# A three-helix minibinder against a Reichenbachiella CBS domain

The starting design is a 74-residue, three-helix minibinder set against a CBS domain-containing protein from Reichenbachiella sp., possibly a single domain of it. None of these binders has been made or assayed, so every structure and binding effect is a computed prediction.

Target: MNLNTRISEIMEQDLITVDISDSLKEVMAIFNEIKIRHIPVLTGSSLIGMISHTDVLKVDEVNKIIINKVSVANRNIPEIELRKVMAQNPVTIEQDKTILDAAEVFAKNQFHALPVTSEGDLVGIITTTDIMKFIIGQTLI

Starting design: SDDEARERLALLSPEKKKAILDKLFELYDQYREARERLRESGSGSEEERERIERKLDALEMLISLMYAQLAADQ

Co-folded model of the target and the binder:
């Protein structure tokens, strides 16, 4: 296996992103329809956050508890802003770095997904699962 | 997707699981030997030693992640 392979060779490039002004409901719909676990959050073209399926599920569970306790007709539970759910100002990695470089970042941190940049622009996502998939593919010819 | 990769890992035979771990351990041993050479020679900058330690930490994380996924079938 060659862990000096460039991140750009294995990263997910077909990105699904949301804007900071999008609703949590829209984000939940994306997670329910598409088999992804992390969505970059942008303002304009600028990356400002990462939101995970797990984070959204935790918020949805709390909302269901609140709704059950309030039990009032026609009352909307306050919409939760993406800024309050997302991991703000995520650590990023440049696409010309290696898989081993990405593993070094993951080893120091609790997150499992990294936005990938090229000259400051978001161009992809790499996850610990992408690295595992690569290692498996390199081993099982 | 992440879910697909996890499912594929669960279907691997014990021999294939072992082969993946063996290759990761081989690479880990290469870096461990490089670290020992720097220690024995007394040469090498602090930066060089730190780079090797970071690579060992990364490989330990990959081995642990892969082992946990592959051992979860028990």
């Amino acid at each position: 296996m060659n862990l000096n392979t460039r991140i750009s060779e294995i990263m997910e490039q077909d990105l699904i992103t949301v804007d900071i002004s999008d609703s949590l409901k829209e984000v939940m719909a994306i997670f329910n329809e598409i088999k992804i676990r992390h969505i970059p959050v942008l303002t304009g073209s600028s990356l400002i956050g990462m939101i995970s399926h797990t984070d959204v599920l935790k918020v949805d569970e709390v909302n269901k508890i609140i709704i059950n306790k309030v039990s009032v007709a026609n009352r909307n539970i306050p919409e939760i802003e993406l800024r309050k759910v997302m991991a703000q100002n995520p650590v990023t990695i440049e696409q010309d770095k290696t898989i081993l470089d990405a593993a070094e970042v993951f080893a120091k941190n609790q997150f499992h997904a990294l936005p990938v940049t090229s000259e400051g622009d978001l161009v992809g996502i790499i996850t610990t699962t992408d690295i595992m998939k690569f290692i498996i593919g390199q081993t099982l010819i | 997707s992440d879910d697909e990769a996890r499912e594929r890992l669960a279907l691997l035979s014990p021999e294939k699981k072992k082969a993946i771990l063996d290759k990761l351990f081989e690479l880990y041993d290469q870096y461990r030997e490089a670290r020992e050479r720097l220690r024995e020679s007394g040469s090498g900058s602090e930066e060089e030693r730190e780079r090797i330690e970071r690579k060992l930490d990364a490989l330990e994380m990959l081995i642990s992640l892969m082992y946990a996924q592959l051992a979860a079938d028990q």

The binder's helix 3 lies across a largely hydrophobic patch running from the target's Leu100 to Ala107 and from Thr128 to Ile135, with salt bridges to Glu104. Helix 2 meets both ends of the target chain, at Met1 and Leu3 and at Ile136, Thr139 and Leu140. Helix 1 reaches the target's Arg37 and Ile136.

Each design makes changes to the incumbent, the best binder so far, and is compared with it.

## The center of the interface and its flanks

What does Leu24Phe + Leu65Gly do?

Result: The pair is predicted to diminish binding greatly, leaving no reliable docked structure. In the incumbent, Leu24 of helix 2 touches the target's Met1, and Leu65 of helix 3 covers Thr128 and Met132. Phenylalanine may crowd its site, while glycine removes hydrophobic surface and favors helices poorly. Either could be responsible.

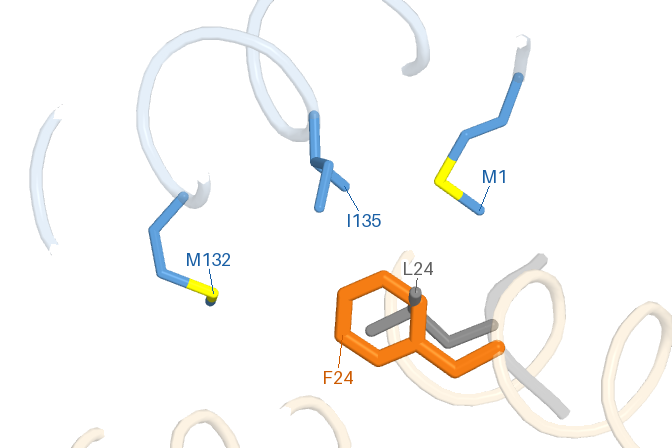
Leu24Phe near the target's Met1, Met132 and Ile135, with the old side chain gray, the new one orange and target residues blue. Dashes in these pictures mark polar contacts in a single prediction; the discussion ignores those that don't recur across predictions.

How does Arg8Ala + Leu12Phe fare?

Result: This design is predicted to diminish binding sharply and has no dependable pose. Arg8 in helix 1 only grazes the target's Lys133, whereas Leu12, in the following loop, rests on Leu140. An aromatic ring may fit poorly there, but the changes are not separated.

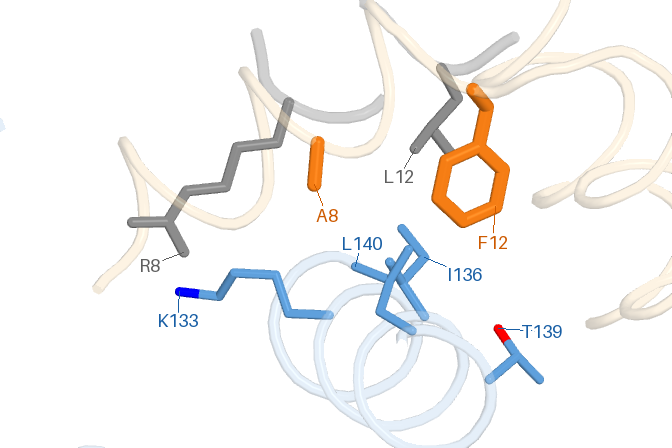
Arg8Ala + Leu12Phe near the target's Lys133, Ile136, Thr139 and Leu140.

What follows from Ala34Glu?

Result: It is predicted to boost binding and becomes the incumbent. Neither side chain at this helix 2 position holds a target contact, so the effect is presumably indirect. Elsewhere, the binder's Ala5, Ile20 and Leu24 gain the target's Lys133, Leu140 and Ile135 respectively, while the Lys55 salt bridge to Glu104 and the Leu65 contact with Met132 disappear.

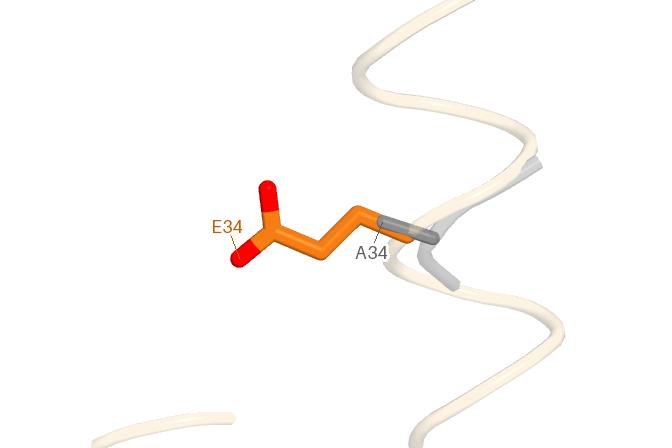
Ala34Glu, with no target residue near enough to draw.

## Helix 2 and the target's tail

Does Ala19Ile + Asp73Met make a difference?

Result: Predicted binding is about the same, and the incumbent stays. Alanine at 19 brushes the target's Thr139, and isoleucine only brushes Thr139 and Leu140. Position 73, at the end of helix 3, makes no lasting contact either way, although the binder's Leu65 regains Met132.

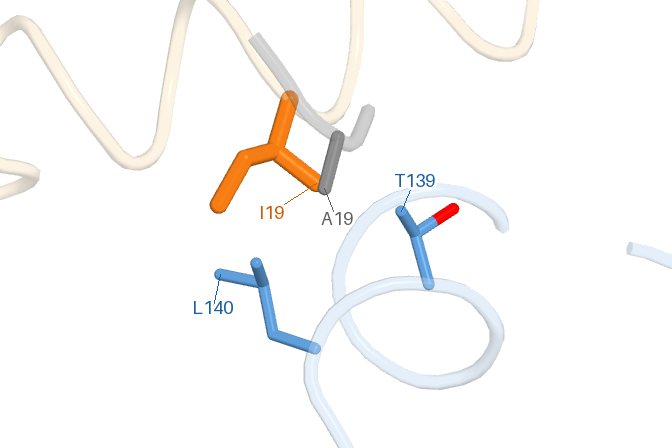
Ala19Ile beside the target's Thr139 and Leu140.

What happens with Lys16Leu?

Result: A large loss of binding is predicted, with no credible pose. Lys16, early in helix 2, lies against the target's Leu140. Leucine might seem a natural partner, but lysine may suit this edge by offering a flexible hydrocarbon stem with a water-friendly tip.

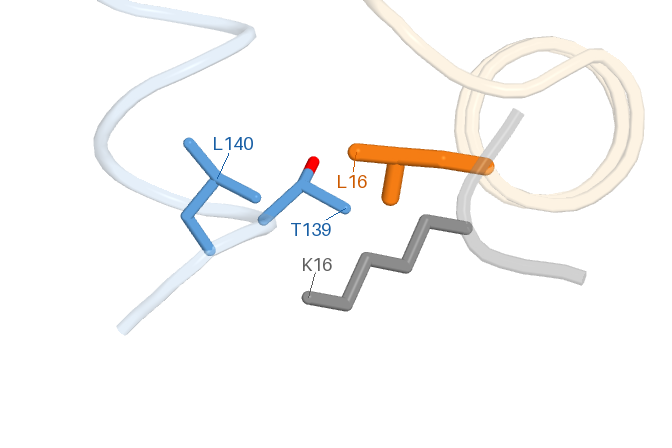
Lys16Leu near the target's Thr139 and Leu140.

And with Lys23Leu?

Result: This change is also predicted to diminish binding severely, and the complex cannot be modelled with confidence. The incumbent's Lys23 leans on the target's Thr139. A shorter, branched, uncharged side chain may be a poor match for that partly polar spot.

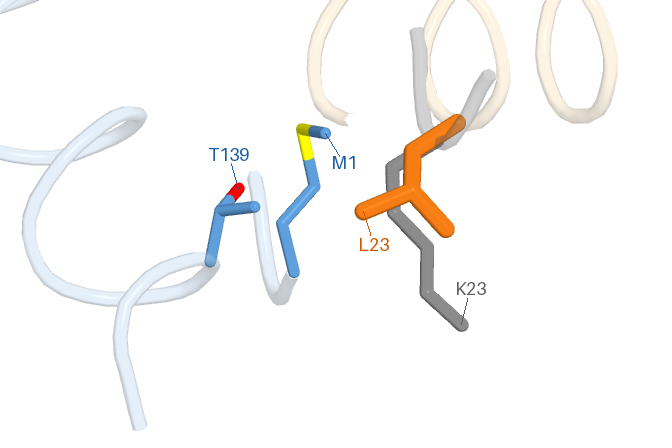
Lys23Leu near the target's Met1 and Thr139.

What about Lys16Ser?

Result: Serine is predicted to diminish binding greatly, again without a trustworthy pose. It is polar but probably too short to replace lysine against the target's Leu140. Taken with leucine, this suggests that position 16 needs lysine's length, its charge or both.

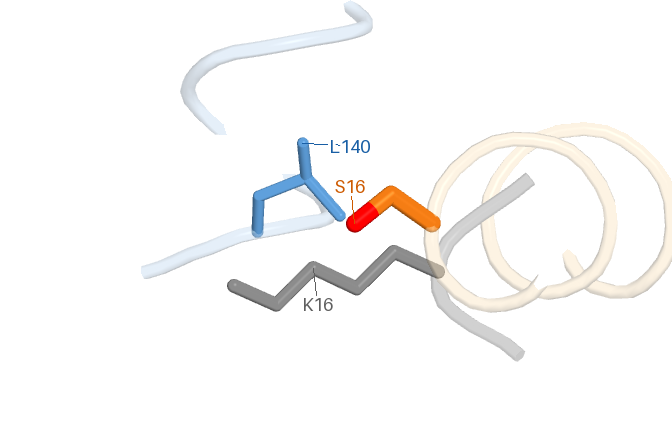
Lys16Ser beside the target's Leu140.

## Contacts around Ile136, Leu3 and Glu104

How does Leu9Phe + Leu59Thr compare?

Result: The pair is predicted to diminish binding. Phenylalanine in helix 1 keeps leucine's contact with the target's Ile136, while threonine in helix 3 loses a faint one with Leu3. The binder's Glu4 gains a salt bridge to Lys133, but Met61 leaves the target's Phe106. Weaker hydrophobic packing may outweigh the new charge pair.

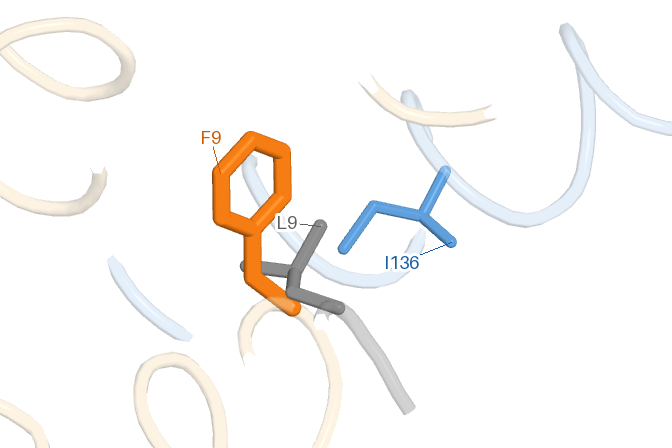
Leu9Phe against the target's Ile136.

What comes of Leu27Ala + Lys55Arg?

Result: Together they are predicted to boost binding, and both carry forward. Position 27 in helix 2 gives up the target's Leu3 and just grazes Met1. In helix 3, Arg55 keeps lysine's contact with Leu100 and restores the salt bridge to Glu104. The binder's Leu62 gains Met132, while Asp2 loses Thr129 and Ile20 loses Leu140. Arginine's reach plausibly helps, though neither change is tried alone.

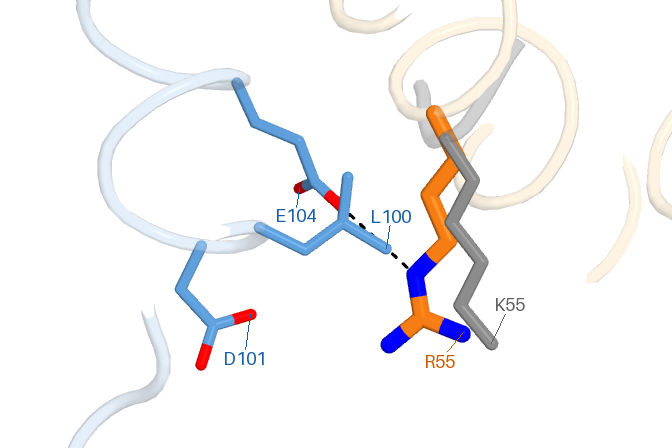
Lys55Arg with the target's Leu100, Asp101 and Glu104.

## The binder's amino terminus and the face of helix 2

Does Asp3Pro alter the picture?

Result: Predicted binding is essentially unchanged, so Asp3 stays. Neither residue steadily touches the target, and proline is often tolerated in a helix's first turn.

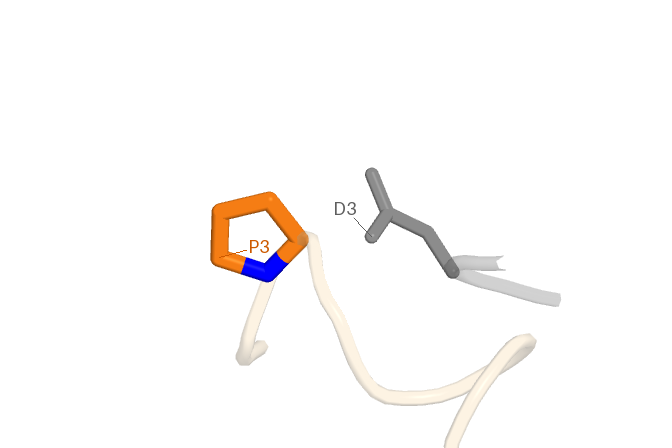
Asp3Pro, with the old binder laid onto the new pose and no target residue close enough to draw.

What is the effect of Ile20Ala?

Result: Alanine is predicted to boost binding and joins the incumbent. It retains isoleucine's contacts with the target's Ile136 and Thr139 and adds Ile135, suggesting that a smaller side chain lets helix 2 settle closer. The binder's Ser1 now hydrogen-bonds to the backbone of the target's Lys35, and Asp2 forms a salt bridge with Arg37. In exchange, the binder's Leu12, Leu62 and Met66 lose Leu140, Met132 and Ile135 respectively.

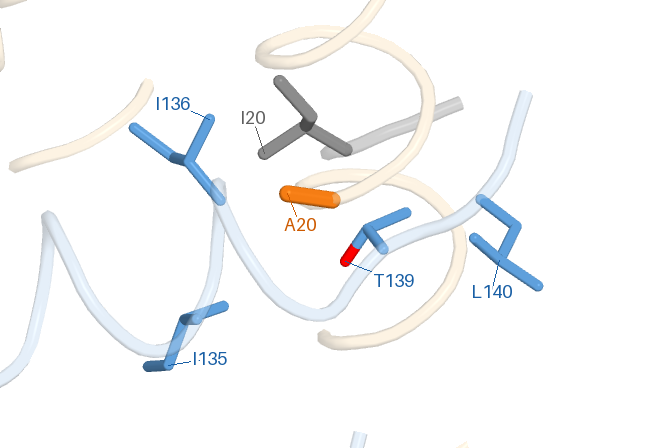
Ile20Ala among the target's Ile135, Ile136, Thr139 and Leu140.

Where does Asp3Glu + Leu65Gly lead?

Result: It is predicted to diminish binding. In the current incumbent, Asp3 has a backbone hydrogen bond with the target's Lys35 and a salt bridge with Arg37, but the longer glutamate merely rests on Lys35. Gly65 loses Thr128 and hardly reaches Met132, and the binder's Ala20 leaves Thr139. Both designs with Gly65 fare worse, which implicates it without isolating it.

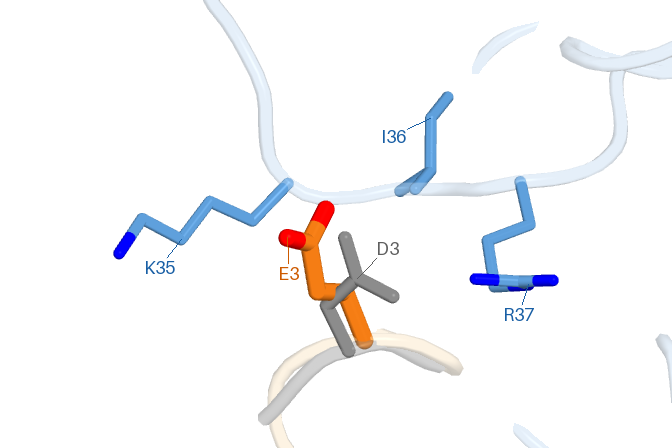
Asp3Glu near the target's Lys35, Ile36 and Arg37.

How does Ala27Ile + Asp57Ala perform?

Result: A boost in binding is predicted, and this design becomes the incumbent. Ala27 has no steady contact, whereas isoleucine nestles against the target's hydrophobic Met1 and Leu3. The binder's Leu59 also gains Leu3. Position 57 in helix 3 only skims the target's Ala107 either way, though alanine favors helices and removes a charge near an acidic region. The two changes share the credit.

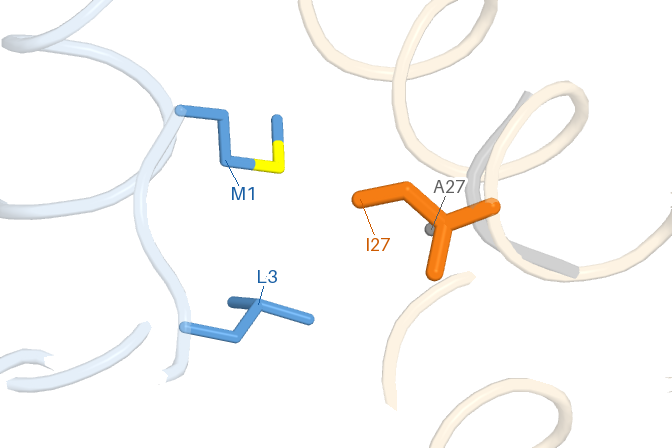
Ala27Ile with the target's Met1 and Leu3.

## The rim and the Ile136 patch

What does Glu15Ala + Ala19Ile bring?

Result: Predicted binding holds level, and neither change is kept. Ala15 in helix 2 brushes the target's Ile141, where glutamate had no steady contact, and Ile19 now sits on Thr139 and Ile141. Extra contact with this possibly flexible tail appears to add little.

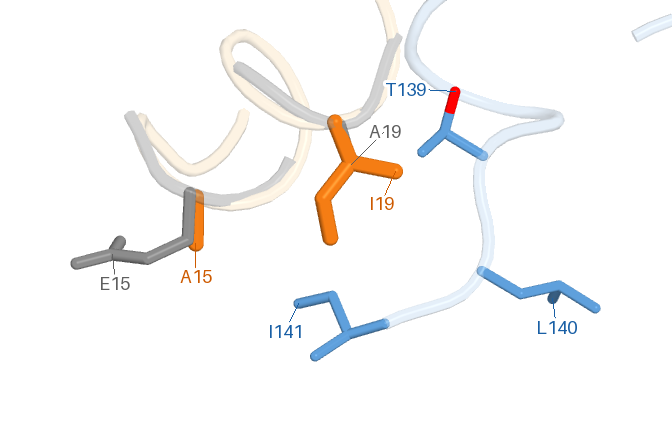
Glu15Ala + Ala19Ile near the target's Thr139, Leu140 and Ile141.

Does Glu7Arg matter?

Result: The charge reversal leaves predicted binding about the same, and the incumbent stands. Neither side chain at this helix 1 position keeps a target contact, which may explain the tolerance.

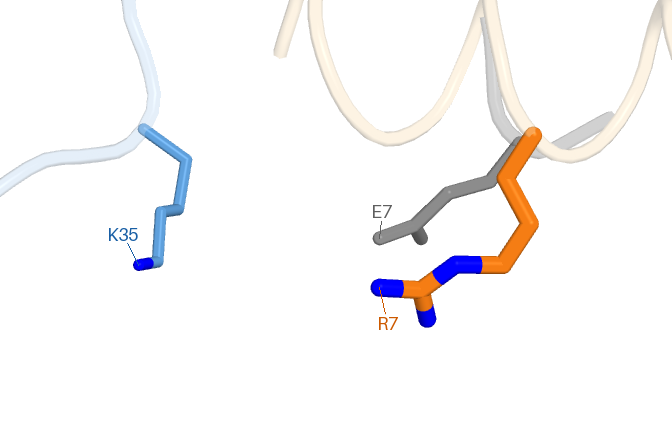
Glu7Arg, with the target's Lys35.

What happens with Ala20Glu?

Result: Glutamate is predicted to diminish binding greatly. Alanine sits against the target's Ile136, but glutamate contacts Met1 instead. The binder's Arg6 loses Thr129, while Leu12 regains Leu140. With alanine also outperforming isoleucine, this hydrophobic site seems to favor a small side chain, and burying a charge probably adds a penalty.

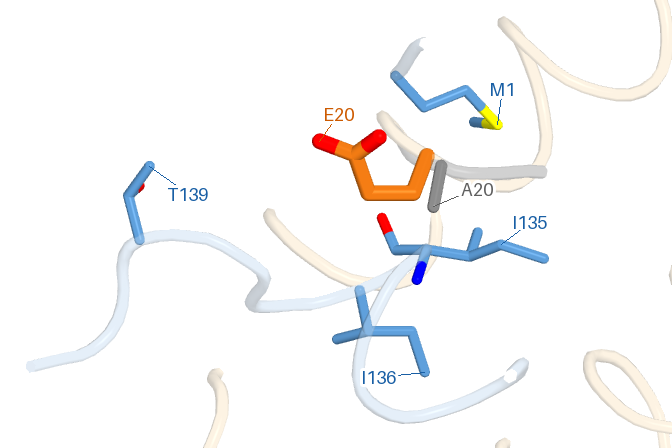
Ala20Glu among the target's Met1, Ile135, Ile136 and Thr139.

How does Gln69Glu turn out?

Result: No appreciable shift in binding is predicted, so Gln69 remains. Glutamate, late in helix 3, drops a marginal contact with the target's Met132, while the binder's Asp2 gains a hydrogen bond to His38.

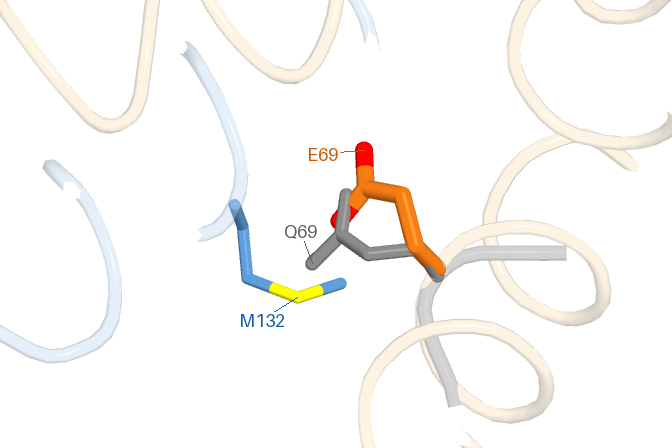
Gln69Glu near the target's Met132.

## What this target wants from a binder

The best design overall carries Ile20Ala + Leu27Ile + Ala34Glu + Lys55Arg + Asp57Ala. It is predicted to bind far better than the starting design, with a confidently modelled interface.

Final design: SDDEARERLALLSPEKKKAALDKLFEIYDQYREERERLRESGSGSEEERERIERRLAALEMLISLMYAQLAADQ

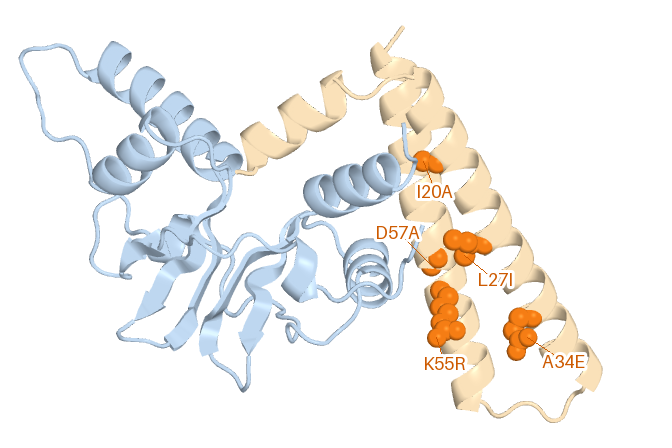
The final complex, with the target pale blue, the binder pale orange and side chains that differ from the start as orange spheres.

The predictions favor a hydrophobic center. The binder's Ala58, Met61, Leu62, Leu65 and Met66 cover the target's Ala103, Phe106, Ala107, Thr128, Met132, Ile135 and Ile136. Binder position 20 does best small and nonpolar against Ile136, while the aliphatic Leu24, Ile27 and Leu59 serve the target's Met1 and Leu3.

At the edges, the models favor complementary charges: the binder's Asp2 and Asp3 by the target's Arg37, and arginines at 51, 54 and 55 around Asp101 and Glu104. They also favor keeping lysine at binder positions 16 and 23, and Glu34 despite its lack of direct contact.

The predictions argue against glutamate at 20, leucine or serine at 16, and leucine at 23. Glycine at 65, threonine at 59 and phenylalanine at 9, 12 or 24 are suspect, though each appears only alongside another change. The changes tried at binder positions 7, 15, 19, 69 and 73 bring no clear predicted gain.